A helical minibinder against a DUF2889 protein

The target is a DUF2889 domain-containing protein from a Candidatus Lokiarchaeota archaeon, and the sequence used may be a single domain of it.

Target sequence: MSEDTLSFNRNKFVGIEKKDEETYLVYGTIEDNLYAHEIQFEFDLNEMKITTIKGHMRRFTTPLCPPAANFLQNAVGLKLGPGYTSKVKREIARPGCRHFGNLLNECLDSIIPSILVSKWREMKEDNPEITRKEFLNEISIDYPIFKQYCVLLSDESPLRE

Starting binder, 87 residues: GPTEEALKEIIDEMKKLFQQKGVSLEDFIDFYSEFYDFLEKYLPMSDEAYDIILENLISLYDESKDENAKAYIIELINLLLNFRMLQ

Predicted complex (target, then binder):
Amino acid sequence: MSEDTLSFNRNKFVGIEKKDEETYLVYGTIEDNLYAHEIQFEFDLNEMKITTIKGHMRRFTTPLCPPAANFLQNAVGLKLGPGYTSKVKREIARPGCRHFGNLLNECLDSIIPSILVSKWREMKEDNPEITRKEFLNEISIDYPIFKQYCVLLSDESPLRE
Amino acid sequence: GPTEEALKEIIDEMKKLFQQKGVSLEDFIDFYSEFYDFLEKYLPMSDEAYDIILENLISLYDESKDENAKAYIIELINLLLNFRMLQ
């Protein structure tokens, strides 16, 4: 018997690409010693919601896993707003697969940063002199949802001054 | 393990993807699926086969000037190393 030092590795990957002015394509993978899952969804930037989603279980530990992928359809129409993490846990993770729920939340957590990166590039191109403070202030006005995401964008942020 | 032809073929497809000027997420998703299927199909693989694939991924990473491509290549390296660890 070999003397293995037990290690556990879990890798999550999220890729996001703008398909058009109103839609992100989002792809996520989770892989560890036991599981390998993928999700792919489209996200509408106007309503800030998932419009389509599909999942793929490549490795799983029990025969109960394949039907659990069907619970991903409960994510269609889910809006990125207060309590989305808990809603994913209740409607995807608990009734279906915890790993799909964890992966979906990782993907959703990445959407606001992706929008910020895109808007920063746009505003910097239009105004190369724009400061980070000016950017954050303008983005918090144009996109109130970001105030819920980051304390630096909240009404109480020192950057508001 | 893969034949020499199958190994050459997946490496040629990898190069075709990552040597272009920009790598779209859709093209990466398609290749990720093909690469995963390749790794799964040819288990167990020799250390030599793993090393050949890894060396090509590292070379493509070093050559790339596209930050998206670099991130995608790192994910393929992570996938490869996880397969190697688990076999």

The site lies mostly on beta strands. It includes F13, G15, L25 and Y27, the acidic E17, E31 and E38, and the basic R58 and R59, with N9 and N33 in loops. The binder meets it with helices 2 and 4. All structures and binding effects here come from computer modelling, without experimental measurement. Substitutions are always in the binder, and each candidate is made from and compared with the working design, the best so far.

The first candidate is E26->Q + Y32->H + N78->K. E26 rests on target L25, Y32 lies against target T29 and E38, and N78 grazes target N11. The predicted effect is neutral, and the starting design stays. H32 hydrogen-bonds to target Y27, while binder E75 loses its bond to target T29, so gains and losses may cancel.

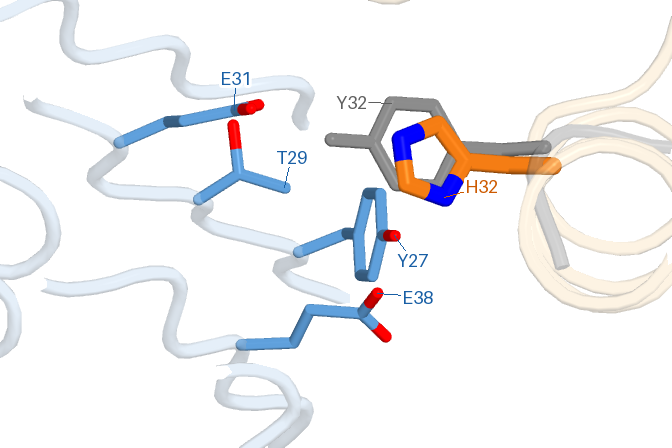
Y32->H near target Y27, T29, E31 and E38, with the old side chain gray, the new one orange and target residues blue. Each close-up shows one of several predicted models, with close polar atoms joined by dashes; the text counts only contacts that most of the models share.

In L25->V + Y36->W + A71->V, the leucine being replaced sits against target G15, I16, E17, L25 and Y27, and its backbone hydrogen-bonds to E17. Y36 lies on target A36 and R58, and A71 skims target F13. The candidate falls far behind in the prediction, with no reliable placement on the target. Valine may be too short or tryptophan too bulky, but their effects cannot be separated.

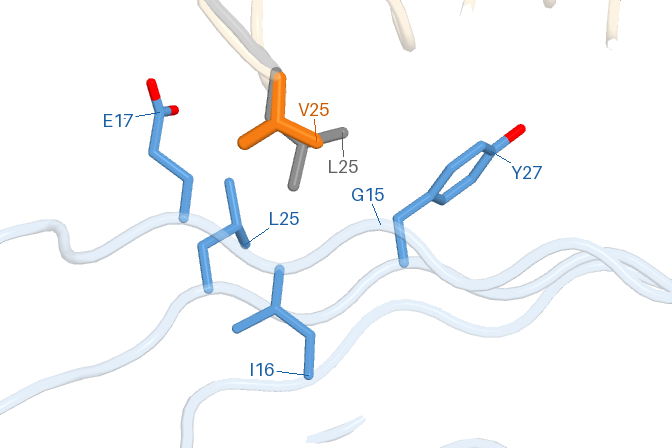
L25->V overlaid on the earlier pose, with target G15, I16, E17, L25 and Y27.

L25->F + Y32->A + L79->D alters the same leucine, the tyrosine over target T29 and E38, and a leucine at the edge of target E31. It is expected to be a much weaker binder, and its docking is uncertain. Plausibly the ring fits poorly, alanine leaves a gap, or aspartate repels E31.

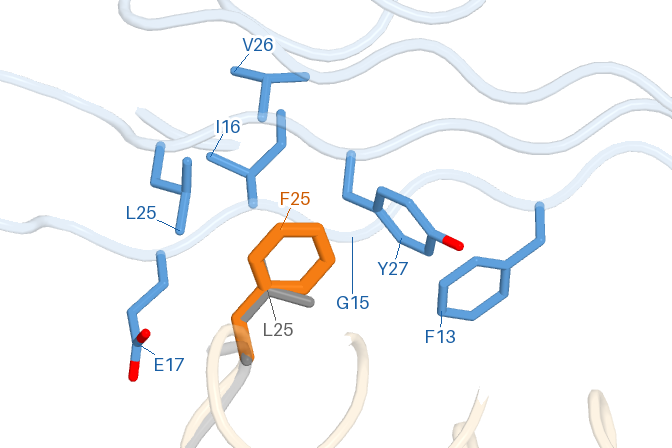
L25->F overlaid on the earlier pose, near target F13, G15, L25 and Y27.

S33->Q + E40->W + L79->N follows. S33 hydrogen-bonds to target R58, which E40 only brushes, and L79 lies just within reach of target E31. The set is predicted to destabilize the complex severely, leaving no dependable structure. One possibility is that larger side chains crowd R58.

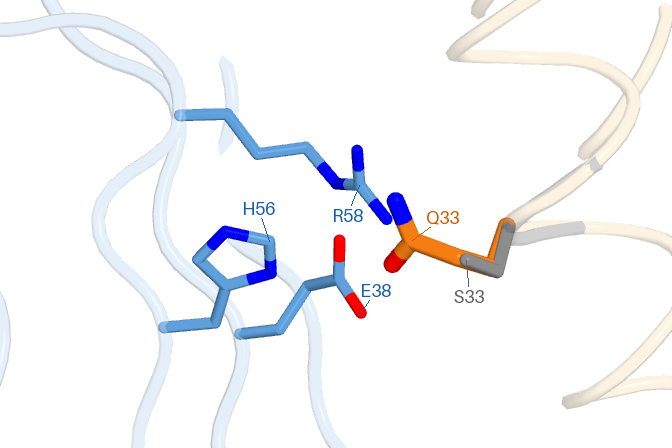
S33->Q overlaid on the earlier pose, with target E38, H56 and R58.

In Y42->H + N82->L + L86->I, Y42 has no lasting target contact, N82 hydrogen-bonds to target E31, and L86 leans on target N33. The candidate comes out level in the prediction and is not kept. L82 lies against target E31 and D32, and I86 still meets N33. Binder Y36 gains a hydrogen bond to target R59, while binder Y32 loses touch with target E38. The bond from N82 appears replaceable in this setting.

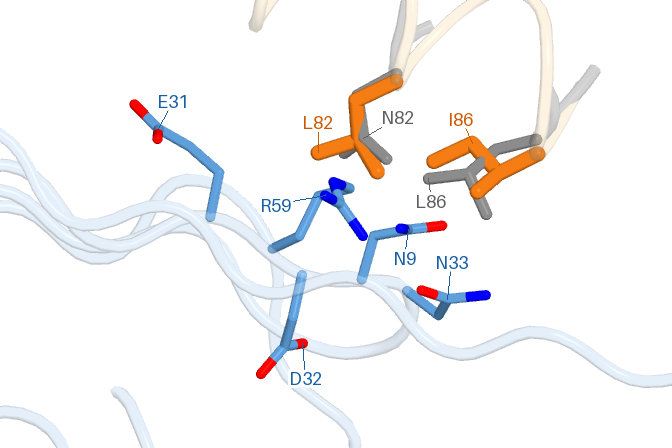
N82->L + L86->I with target N9, E31, D32, N33 and R59.

Y36->F removes only the hydroxyl from the ring that lies on target A36 and R58. The predicted effect is strongly negative, and the model cannot place the binder with confidence. The working design's contacts do not explain this, since they include no hydrogen bond from Y36. Its bond to target R59 in the previous candidate suggests that the hydroxyl suits these polar surroundings.

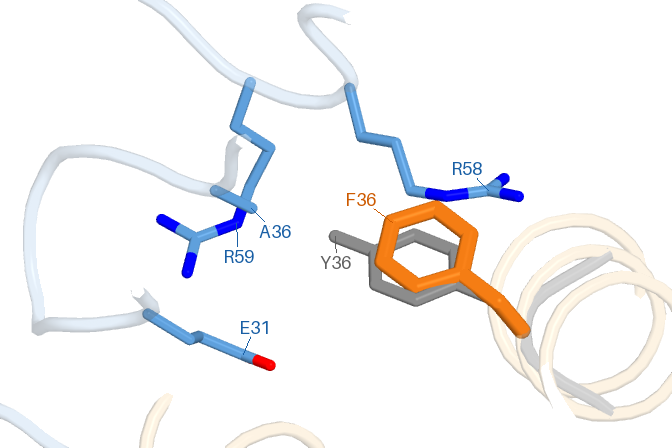
Y36->F overlaid on the earlier pose, with target E31, A36, R58 and R59.

L25->Q + L79->I + N82->I changes the leucine over target G15 and Y27 and two helix 4 residues beside target E31. This is expected to hurt badly, and no clear binding mode emerges. A polar amide may suit the leucine's niche poorly, though two beta-branched residues could also strain helix 4.

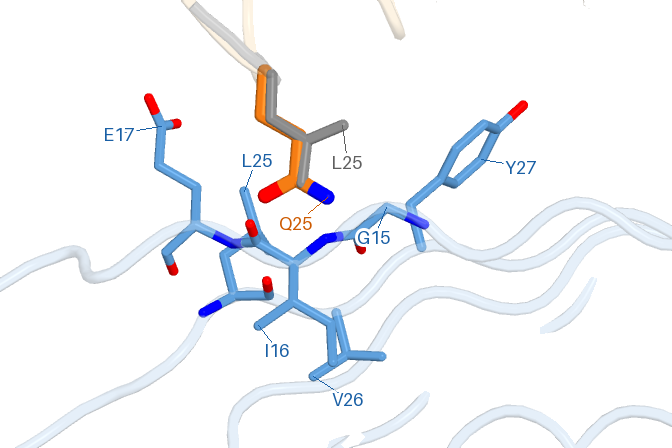
L25->Q overlaid on the earlier pose, near target G15, E17, L25 and Y27.

N78->S shortens a residue that has only glancing contact with target N11. Predicted binding is essentially unchanged, so the asparagine stays. S78 hydrogen-bonds to N11 and binder Y32 settles against target Y27. A new bond at this probably exposed position may do little more than replace one to water.

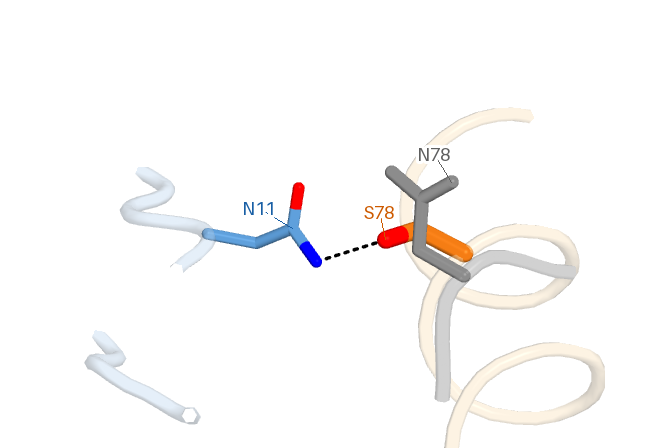
N78->S beside target N11.

L25->I + N78->G + L79->M swaps the leucine over target G15 for its isomer and changes two residues that skim target N11 and E31. A far weaker binder is expected, with no trustworthy pose. Isoleucine branches closer to the backbone and may fit differently, while glycine could loosen helix 4.

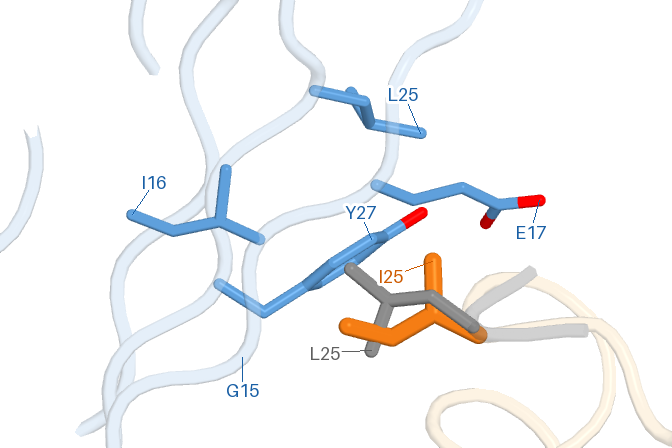
L25->I with target G15, I16, E17, L25 and Y27.

In D37->E + N78->D + M85->E, D37 holds a salt bridge to target R58, N78 grazes target N11, and M85 brushes target N9 and N33. The prediction puts this candidate far behind and leaves its position unresolved. The longer acid may misalign the bridge, or the added negative charge may be unwelcome near the target's own acids.

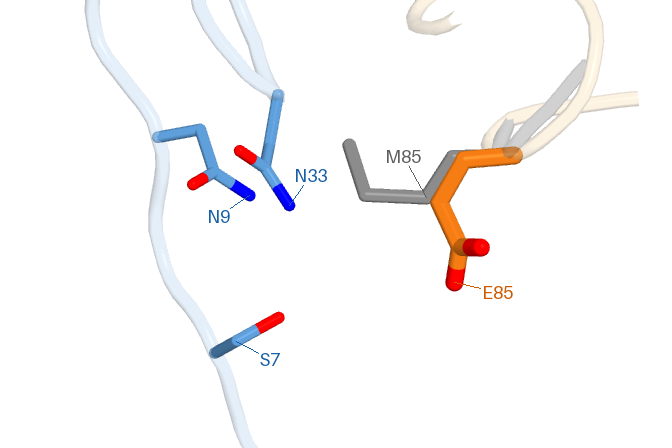
M85->E overlaid on the earlier pose, with target S7, N9 and N33.

L25->K changes only the leucine nestled among target G15, I16, E17, L25 and Y27. It is predicted to destabilize the complex greatly, and no convincing arrangement remains. Although E17 offers an opposite charge, the niche probably needs a nonpolar side chain. The earlier candidates with valine, phenylalanine and isoleucine suggest that shape matters too, though each carried other substitutions.

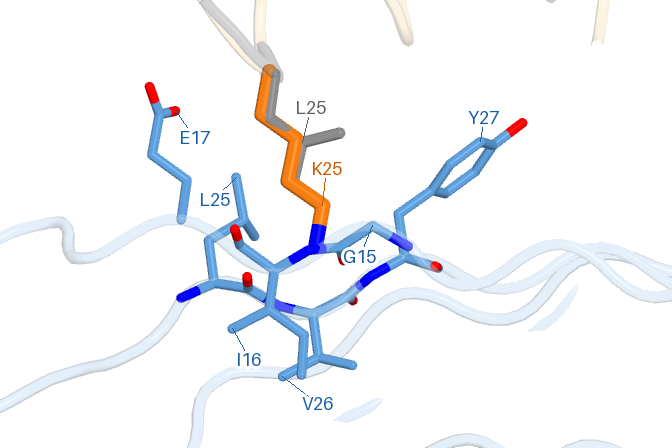
L25->K overlaid on the earlier pose, near target G15, E17, L25 and Y27.

E26->S trims the glutamate resting on target L25. It is expected neither to help nor to hurt, and the working design stands. Serine hardly reaches that leucine, so the original contact seems to contribute little.

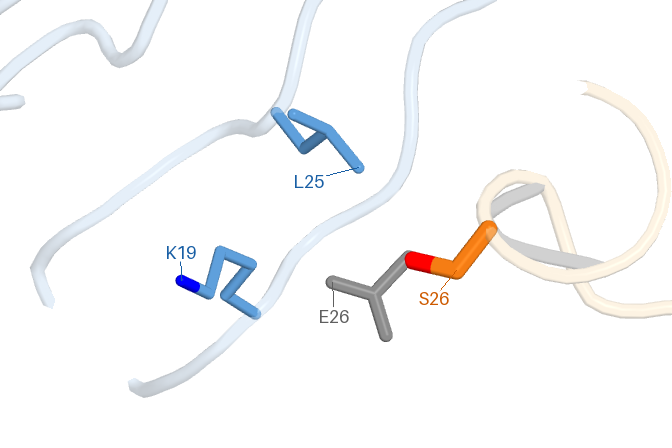
E26->S with target K19 and L25.

Y32->R replaces the ring lying against target T29 and E38. The predicted effect is positive, and this becomes the working design. R32 forms salt bridges with target E31 and E38, hydrogen-bonds to Y27, and lies along Y27 and T29. Histidine also bonded to Y27 without a net gain, so pairing with the two acids is the likely advantage, apparently outweighing the nearby positive charge of target R58.

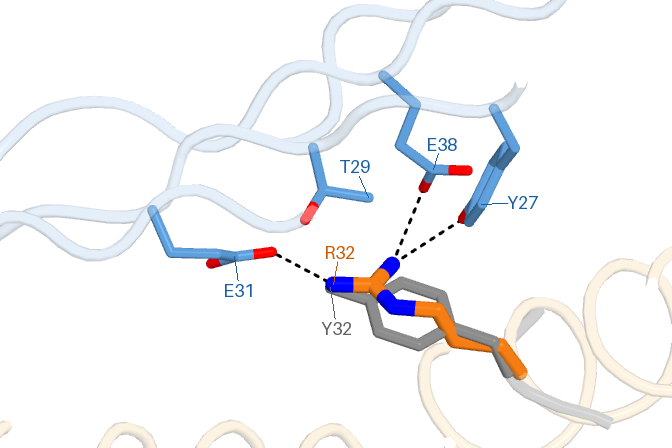
Y32->R with target Y27, T29, E31 and E38.

In S24->N + Y36->E + L86->D, the loop residue S24 skims target E17, Y36 lies on target R58, and L86 meets target N33. The combination is expected to hurt greatly and yields no credible complex. Glutamate could in principle pair with R58, but losing the tyrosine may cost more, as the phenylalanine result would suggest. The other substitutions may share the blame.

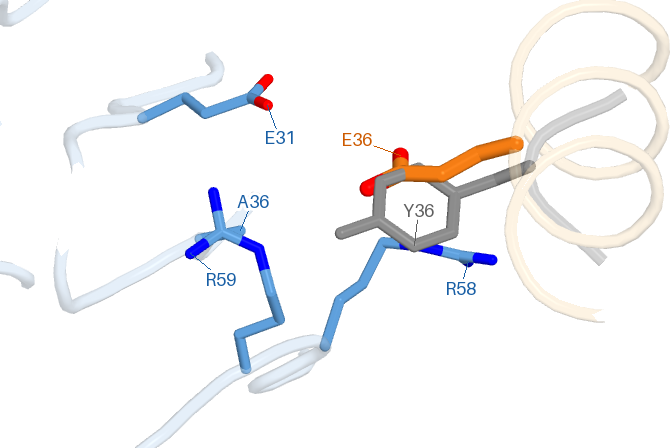
Y36->E with target E31, A36, R58 and R59.

Next is Q19->R + E75->A + M85->Q. Q19 makes no steady contact, E75 lies on target F13 and hydrogen-bonds to T29, and M85 grazes target N9. The candidate comes out ahead in the prediction, and all three substitutions are carried forward. A75 keeps the F13 contact, Q85 hydrogen-bonds to N9, and R19 has no regular partner. Binder F28 now meets target Y27, and binder L79 and N82 rest on target E31. Removing an acid may let helix 4 sit more snugly, but no substitution can be credited alone.

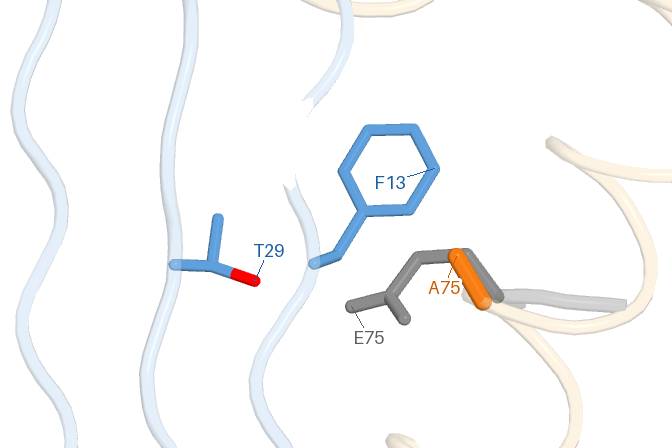
E75->A with target F13 and T29.

S24->R + E26->Q + N78->K acts on a serine that brushes target E17, a glutamate now only skimming target E17 and L25, and an asparagine against target N11. It is predicted to stabilize the complex and becomes the working design. R24 forms a salt bridge with E17, Q26 hydrogen-bonds to target Q40, and K78 stays against N11. The latter two substitutions appeared in the neutral first candidate, which points toward R24, although the background has changed since then.

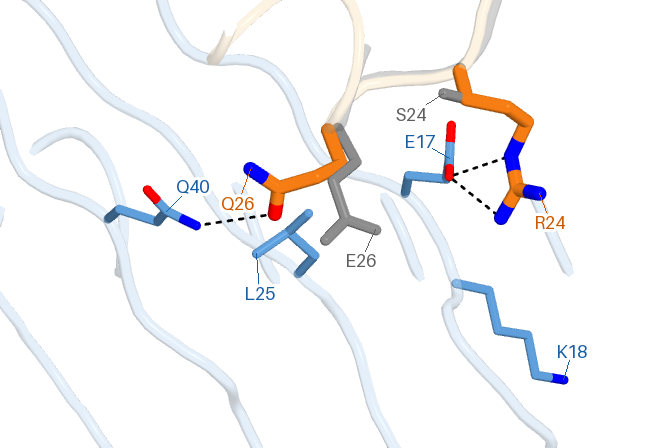
S24->R + E26->Q with target E17, K18, L25 and Q40.

In L25->I + R32->E + N82->E, the leucine still covers target G15 and its neighbors, R32 bridges target E31 and E38, and N82 now hydrogen-bonds to target R59 and the backbone of D32. The predicted effect is heavily negative, with no well-defined pose, and the candidate is dropped. Reversing the charge at binder position 32 probably turns attraction into repulsion, and the other two substitutions may add to the loss.

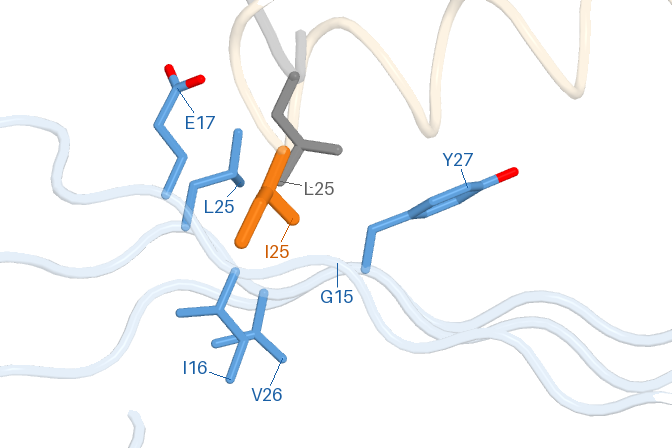
L25->I overlaid on the earlier pose, near target G15, E17, L25 and Y27.

The best design overall carries Q19->R + S24->R + E26->Q + Y32->R + E75->A + N78->K + M85->Q. It is expected to be a much stronger binder than the start, and its interface is modelled with confidence.

Final binder: GPTEEALKEIIDEMKKLFRQKGVRLQDFIDFRSEFYDFLEKYLPMSDEAYDIILENLISLYDESKDENAKAYIIALIKLLLNFRQLQ

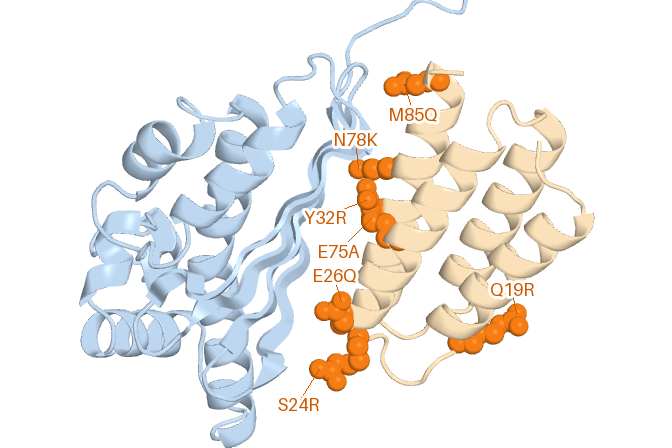
The final complex, with the target pale blue, the binder pale orange and side chains that differ from the start as orange spheres.

Against this target, the predictions favor a helix 2 that keeps leucine at binder position 25, over target G15 and Y27, and tyrosine at 36, against target A36 and R58. They favor arginine at 32 to pair with target E31 and E38, and probably at 24 to reach target E17. Binder F28 and I29 supply nonpolar contact around target Y27, though neither was varied, while S33 and D37 engage target R58 and were changed only in groups that fared poorly. On helix 4, the favored design has Y72 and a small A75 on target F13, L79 on target E31, and amides at 82 and 85 for hydrogen bonds. Binder positions 26 and 78 are more forgiving. The predictions argue against replacing binder L25 or Y36, even with close relatives, and, less directly, against adding acids that face the target's acidic patch.